The target is cellular retinol-binding protein type II, with the sequence: MPADFNGTWEMLSNDNFEDVMKALDIDFATRKIAVHLKQTKVIVQNGDKFETKTLSTFRNYEVNFVIGEEFDEQTKGLDNRTVKTLVKWDGDKLVCVQKGEKENRGWKQWIEGDLLHLEIHCQDKVCHQVFKKKN

The starting binder is a nanobody of 120 residues: QVQLQESGGGLVQAGGSLRLSCAASGSIDSLVMIGWYRQAPGKEREQVAGITFGGITAYADSVKGRFTISRDNDTVYLQMNSLKPEDTAVYYCAALRKEDFFKPNGFSYWGQGTQVTVSS

Predicted starting complex, target first:
């Protein structure tokens, strides 16, 4: 049974986000401010089709994907790059590879109870975010 | 459409102080941050300080403790104390739109610059 990511998820923690932003060449003042921003994820999952939104005070980011189908992702509202993105199941976890300028870019996402875990990586840096499902 | 106008540059002796001003006008509600950059002759432009409209500030290590950024309405100030010859540069005010917050080199509105010269 694939994991059920449907819902609205509010950020509880955001470990090591500055290092990943630095690997993505985000300006220092922006990084110092961004580590304090709370984010909300809204996910609509229908089979292998995902519609995702990441919401915050200063920016929103939307990405839609189909498991197993590589696509060109424009990271507008984030680092503003073009990457070739592929999301696959690894057991009950989503694993994403984002091929482009930056080495070892991607993320992994999974559920533990009412917590959504997101690991974001770029180069040798890993950020771990935890979200709680909004009732 | 945002317009930025710097003022307050000039010549000052080492150890002295200057206050730079950046008046912003236009579509201000679209902005999240105003910052100061500087560029010395033959060097890359570098970010000096930034302030959000909510009052959160950030500083480059090279100016921490000597420079203070502040905002009063649509005007952002950079108070520069204990100036050193190494602070000599053209100082630019720049503005970041909310939609560009995470974008590398995302500051898209720039003033014309004001010269600061610190003599030894």
């Amino acid at each position: 049974m694939p994991a059920d990511f449907n819902g609205t998820w509010e950020m509880l923690s955001n470990d090591n986000f500055e290092d990943v932003m630095k690997a993505l060449d985000i300006d220092f003042a922006t990084r110092k401010i961004a580590v304090h921003l709370k984010q909300t994820k809204v996910i609509v999952q229908n089979g292998d089709k995902f519609e995702t939104k990441t919401l915050s005070t200063f920016r929103n980011y939307e990405v839609n994907f189909v498991i197993g189908e590589e696509f060109d992702e424009q990271t507008k509202g984030l680092d503003n790059r073009t990457v070739k993105t592929l999301v696959k199941w690894d057991g009950d976890k989503l694993v994403c590879v984002q091929k482009g300028e930056k080495e070892n870019r991607g993320w992994k996402q999974w559920i533990e109870g009412d917590l959504l875990h997101l690991e974001i990586h770029c180069q040798d840096k890993v950020c771990h975010q935890v979200f709680k499902k909004k009732n | 459409q945002v317009q930025l106008q710097e003022s307050g540059g000039g010549l000052v002796q080492a150890g002295g102080s200057l206050r730079l001003s950046c008046a912003a006008s236009g579509s201000i509600d679209s902005l999240v941050m105003i910052g100061w950059y500087r560029q010395a002759p033959g060097k890359e432009r570098e970010q000096v300080a930034g302030i959000t409209f909510g009052g959160i500030t950030a500083y480059a290590d090279s100016v921490k403790g000597r420079f203070t950024i502040s905002r009063d309405n649509d005007t952002v100030y950079l108070q520069m104390n204990s100036l050193k010859p190494e602070d000599t540069a053209v100082y630019y005010c720049a503005a970041l739109r909310k939609e560009d917050f995470f974008k590398p080199n995302g500051f898209s509105y720039w003033g014309q610059g004001t010269q600061v010269t610190v003599s030894s």

Residues are numbered sequentially along each chain, not by an antibody scheme. Nothing here comes from a binding experiment; structures and outcomes alike are computed.

The site is built around a helical part of the target, which offers nonpolar side chains such as F17, M21, F28, A29, I33 and A34, along with the polar T30. Neighboring target loops add the hydrophobic I26, L37, F58 and L78 and the acidic D25, D27 and D79.

The starting binder meets much of this surface with CDR3, where F101 and F102 lie among hydrophobic side chains and P104 rests against target D25, I26 and D79. Binder M33 in CDR1 and T52 and I56 in CDR2 gather around target I33, while framework residues Q47 and A60 cover target F28. Each variant is made from the best design so far, the incumbent, and is judged against it.

The mutation G106A, in CDR3, is predicted to destabilize the complex. The glycine only grazes target D27, and with alanine in its place the binder cannot be positioned reliably. Glycine permits backbone conformations that other residues resist, so the added methyl group may disturb the loop, although the contacts do not establish a cause. The starting design remains the incumbent.

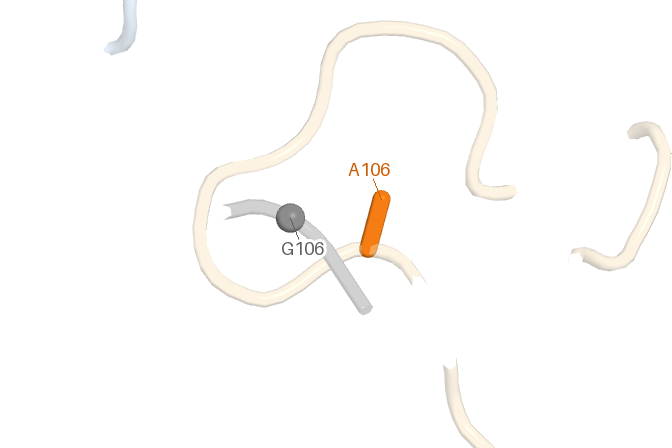
G106A is shown with no target residue near enough to draw, in the colors used for all close-ups: old side chain gray, new side chain orange, target residues blue. Only one of the repeated predictions is pictured each time, with dashes for its possible hydrogen bonds; the description keeps to bonds found in a majority of the models.

Predicted affinity falls steeply with the CDR3 pair L96I/F102R. In the incumbent, L96 makes only glancing contact with target T30, whereas F102 nestles among target F17, M21, A34 and L78. The variant yields no dependable binding geometry. Placing a charged arginine in such nonpolar surroundings is plausibly costly, but this variant cannot separate that cost from the effect of the branched isoleucine. Neither mutation is kept.

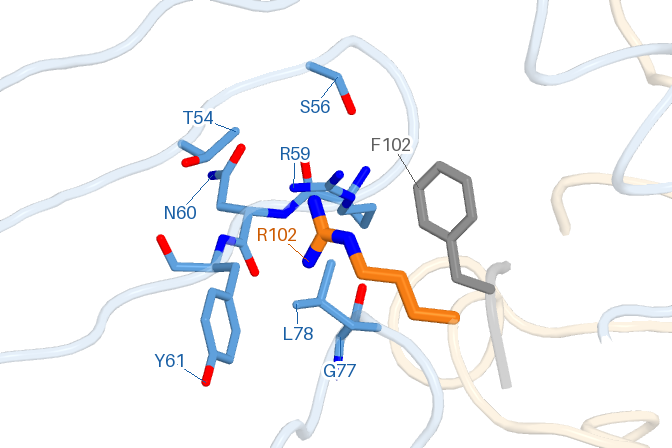
F102R, with the variant overlaid on the earlier design's pose, is shown near target T54, S56, R59, N60, Y61, G77 and L78.

The variant F101R/P104L, also in CDR3, is strongly disfavored by the calculation. Binder F101 normally spans target T30, I33, A34, L37 and F58, and P104 fits against the acidic loops. After the change, the binder's placement is too uncertain for contacts to be read. Arginine is a poor substitute for a ring in a hydrophobic patch, and leucine removes proline's restraint on the backbone, so either or both could be responsible. The incumbent stands.

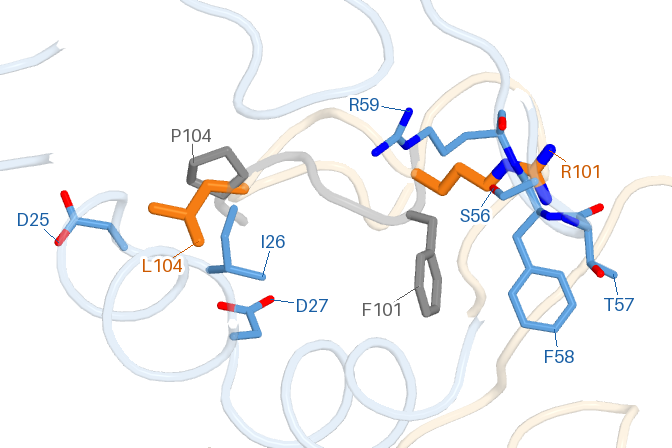
F101R/P104L, overlaid on the earlier design's pose, is shown with target D25 to D27 and S56 to R59.

In CDR1, V32A is predicted to stabilize the complex greatly. Valine touches target F58, and the smaller alanine still does, while binder K98 now reaches the same ring. One reading is that trimming the side chain relieves crowding and lets the binder settle more comfortably around target F58, though so modest a change in contacts does not fully explain so large a gain. The V32A variant becomes the incumbent.

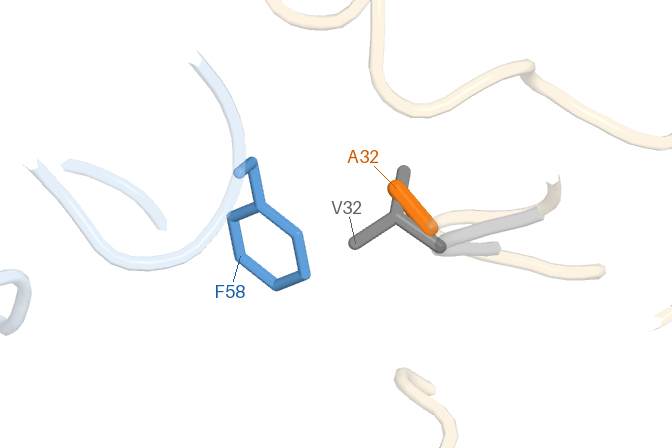
V32A is shown beside target F58.

The CDR2 mutation I56L leaves predicted affinity about where it was. Leucine lies against target I33 just as isoleucine does, suggesting that the branching of this nonpolar side chain matters little. The contact between binder K98 and target F58 disappears without evident cost, which argues against it as the main source of the previous gain. The incumbent keeps I56.

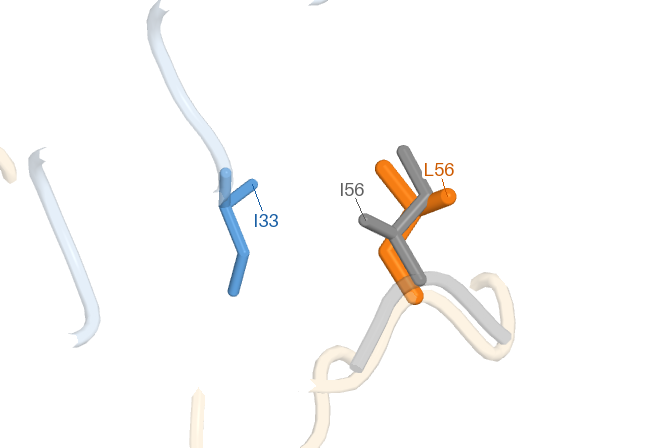
I56L is shown beside target I33.

A58G, also in CDR2, is predicted to be very harmful. The binder's alanine sits against target A29 and K32 on the helix, and the glycine variant has no trustworthy docked arrangement. Removing the methyl group probably leaves a gap in a close fit, and glycine may also loosen the local backbone. Even a very small side chain can matter, and the alanine is retained.

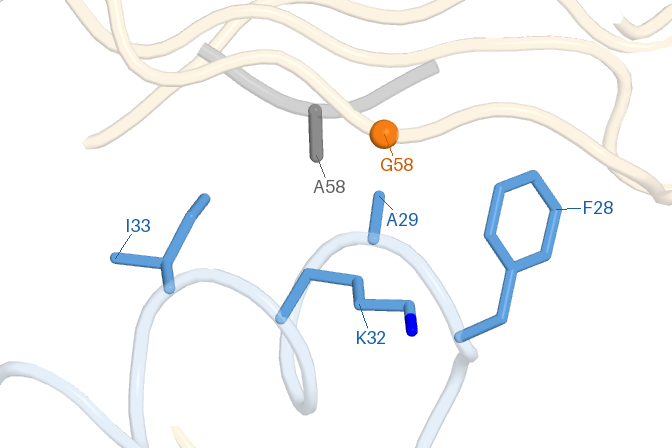
A58G is shown with target F28, A29, K32 and I33.

Shortening binder residue 56 with I56V is predicted to be harmless, but brings no gain. Valine still reaches target I33. Isoleucine, leucine and valine thus behave alike, as expected if an aliphatic contact suffices here without an exact match of shape. The incumbent is unchanged.

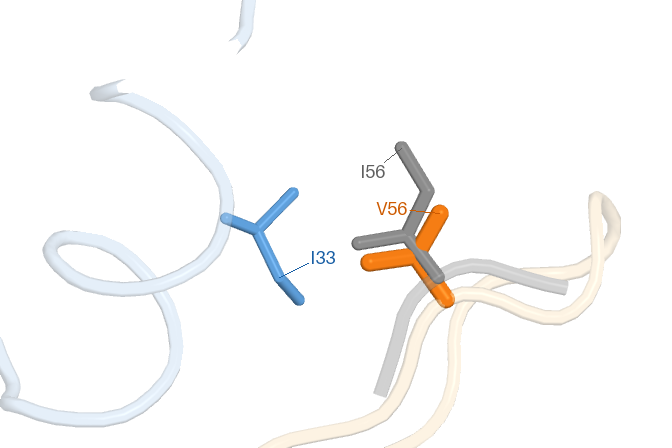
I56V is shown next to target I33.

With L96K in CDR3, predicted affinity rises. Where leucine merely brushes target T30, lysine forms a hydrogen bond to it and a salt bridge with target D27. Binder Q47 also gains a hydrogen bond to that aspartate, although binder K98 loses touch with target F58 and binder F101 with target L37. A long side chain ending in a positive charge appears to use a polar spot that leucine leaves unpartnered. L96K joins V32A in the incumbent.

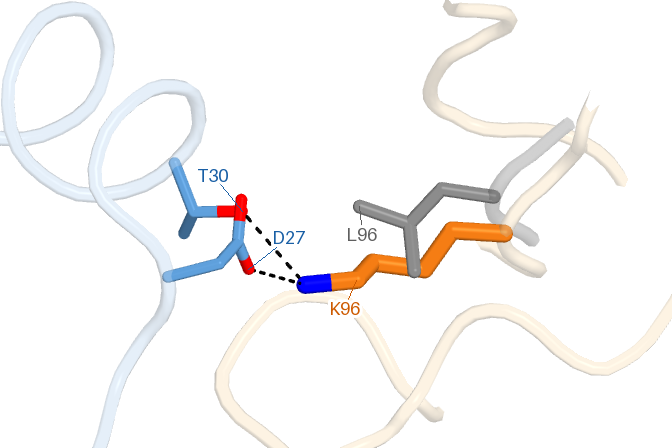
L96K is shown with target D27 and T30.

The CDR2 pair T52S/Y59S is favored by the calculation. In the incumbent, T52 contacts target I33 and F58, and serine keeps only the contact with I33. Binder residue 59 skims target F28 whether it is tyrosine or serine. Elsewhere, binder I56 gains target H36, binder K98 regains target F58, and binder F101 regains target L37. The smaller side chains may allow the interface to reseat, but neither mutation can be credited alone. Both are carried forward.

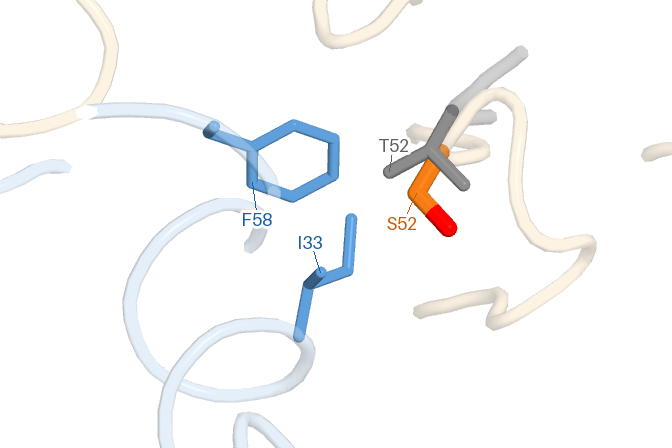
T52S is shown with target I33 and F58.

F102Y, in CDR3, is predicted to be helpful. Tyrosine preserves the ring's contacts with target F17, M21, A34 and L78 and adds one with target I26. No hydrogen bond is seen for the new hydroxyl group, so fuller occupation of this hydrophobic pocket is the more reasonable inference. This variant becomes the incumbent.

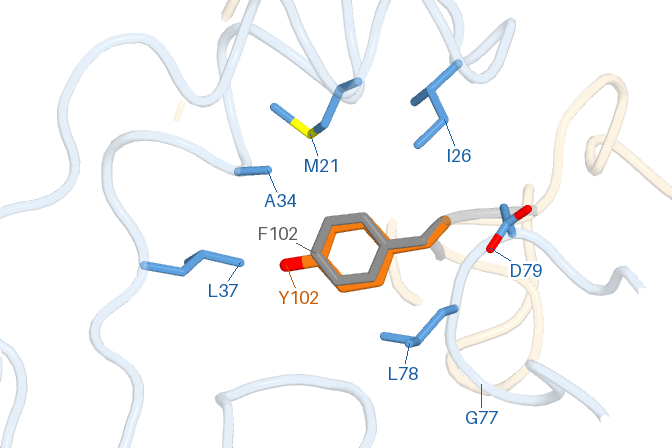
F102Y is shown among target M21, I26, A34, L37, G77, L78 and D79.

Predicted affinity falls with K96I. Isoleucine makes no lasting contact with the target, so the salt bridge to target D27 and the hydrogen bond to target T30 are gone, and binder Q47 also lets go of D27. A new backbone hydrogen bond between binder F101 and target T30 evidently does not compensate. Lysine has now outperformed both leucine and isoleucine, which supports a need for a polar, probably positive, group here. K96 stays.

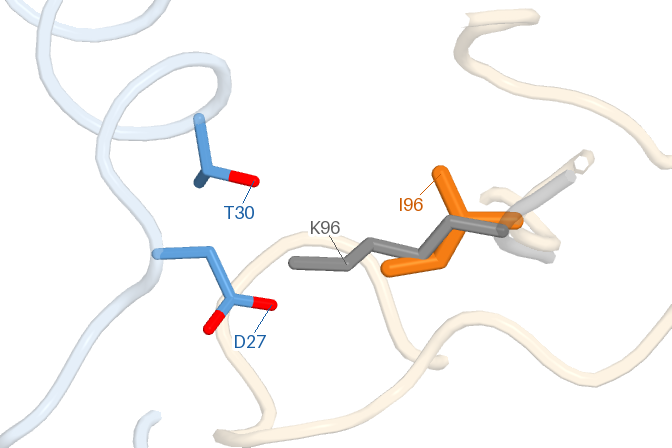
K96I is shown with target D27 and T30.

Adding a hydroxyl group in CDR3 through F101Y is predicted to destabilize the complex. Tyrosine forms a hydrogen bond to the backbone of target T30 and still lies against target T30, L37 and F58, but it gives up phenylalanine's contacts with target I33 and A34. The ring seems to shift to accommodate its polar tip, at the expense of packing on the helix. The same substitution can therefore have opposite effects at adjacent positions. The incumbent keeps F101.

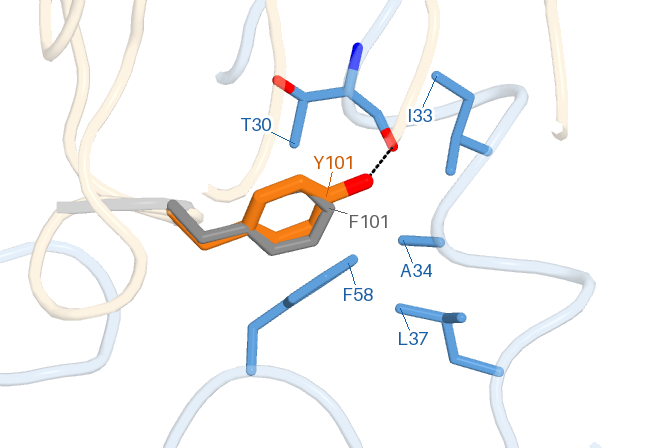
F101Y is shown among target T30, I33, A34, L37 and F58.

The mutation Y102R is disfavored by the calculation. Arginine still touches target I26 and L78 and makes a hydrogen bond to the backbone of target G77, while binder E99 gains a backbone hydrogen bond with target R59. However, the ring's contacts with target F17, M21 and A34 are lost. As at binder position 101, new hydrogen bonds apparently fail to repay lost nonpolar packing, and Y102 is retained.

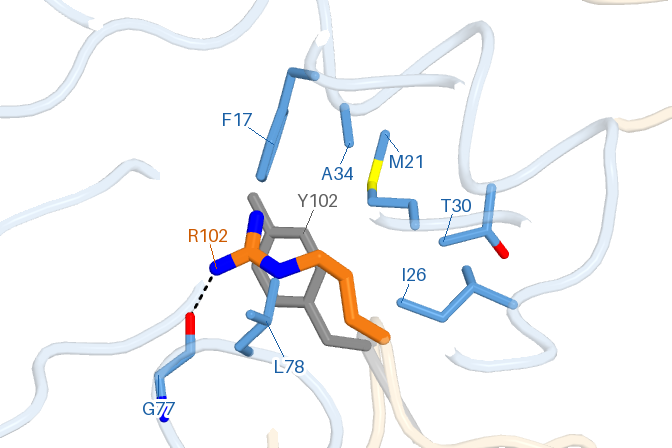
Y102R is shown among target F17, M21, I26, T30, A34, G77 and L78.

S59D, in CDR2, is predicted to be neutral. Aspartate, like serine and tyrosine before it, has only marginal contact with target F28. This binder position seems to lie at the fringe of the interface, where a charge can presumably stay in water. The incumbent keeps its serine.

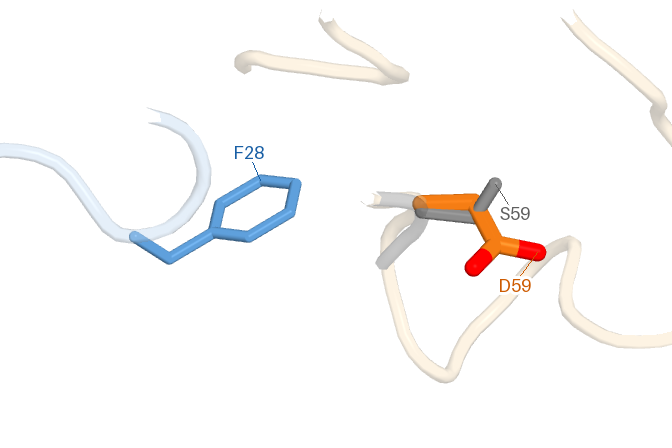
S59D is shown near target F28.

Combining CDR1 and CDR3 mutations in A32F/P104S is predicted to destabilize the complex severely. The new phenylalanine reaches target T30 and I33 as well as F58, while serine keeps proline's contact with target D25 but loses target D79. Other contacts rearrange: binder A58 gains target F28, and binder E99 and F101 engage target R59, but binder F101 loses target I33 and binder Y102 loses target I26. The bulky ring may displace F101 from the helix, and serine may slacken CDR3. The two effects cannot be separated, and neither mutation is kept.

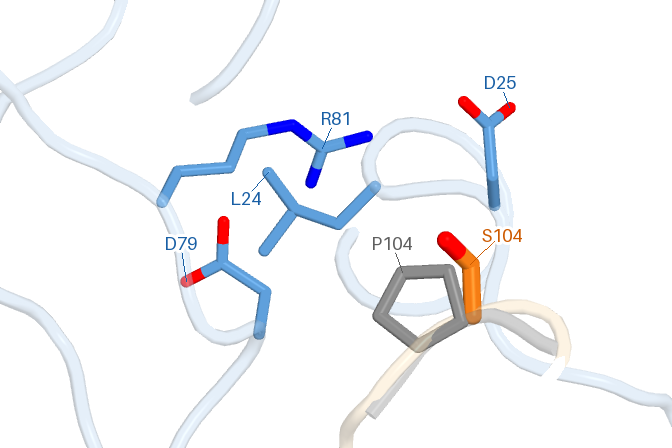
P104S is shown with target L24, D25, D79 and R81.

The single mutation P104D is predicted to be harmful. Aspartate still touches target D25, but it brings a negative charge close to that residue's own and loses the contact with target D79. Repulsion is a likely contributor, perhaps together with the loss of proline's rigidity. Every variant that replaces this proline has fared worse, although only this one tests the position alone. P104 stays.

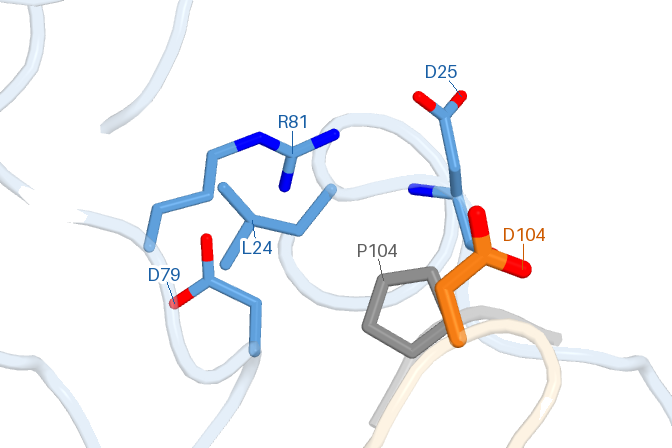
P104D is shown with target L24, D25, D79 and R81.

The best design overall carries V32A/T52S/Y59S/L96K/F102Y. The calculation favors it greatly over the starting nanobody and models its interface with confidence. Its sequence is: QVQLQESGGGLVQAGGSLRLSCAASGSIDSLAMIGWYRQAPGKEREQVAGISFGGITASADSVKGRFTISRDNDTVYLQMNSLKPEDTAVYYCAAKRKEDFYKPNGFSYWGQGTQVTVSS

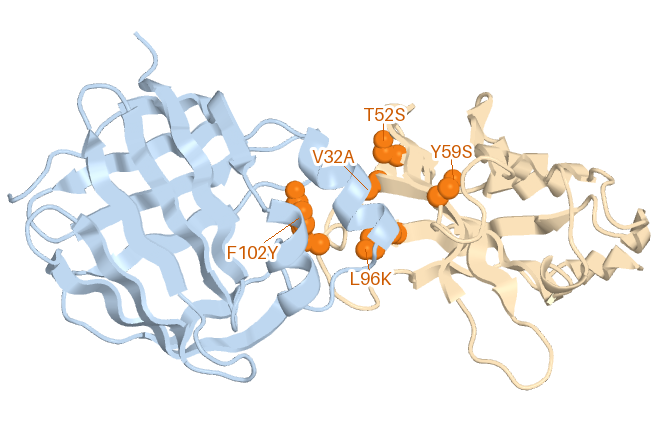
The whole final complex is shown with the target in pale blue, the binder in pale orange and the side chains that differ from the start as orange spheres.

Against this target, the predictions favor a binder that sets aromatic CDR3 side chains into the hydrophobic surface between the helices and loops. Phenylalanine is preferred at binder position 101, against target I33, A34, L37 and F58, and tyrosine at 102, against target F17, M21, I26 and L78. Beside these anchors, the calculation prefers lysine at binder position 96 to pair with target D27 and T30, and proline at 104 next to target D25 and D79. Binder M33 and Q47 also lie against the target around A29, but their preferences are untested.

Where the fit appears close, the predictions favor small side chains: alanine at binder positions 32 and 58, and serine at 52, the last supported only together with serine at 59. Binder position 56 accepts isoleucine, leucine or valine, and 59 accepts aspartate as readily as serine. The changes to avoid, by the same predictions, are those that trade aromatic packing for charge or hydrogen bonds, put an aliphatic residue at binder position 96, or bring an acid next to target D25. Glycine at binder position 58 and alanine at 106 are also disfavored, and bulk at 32 is suspect.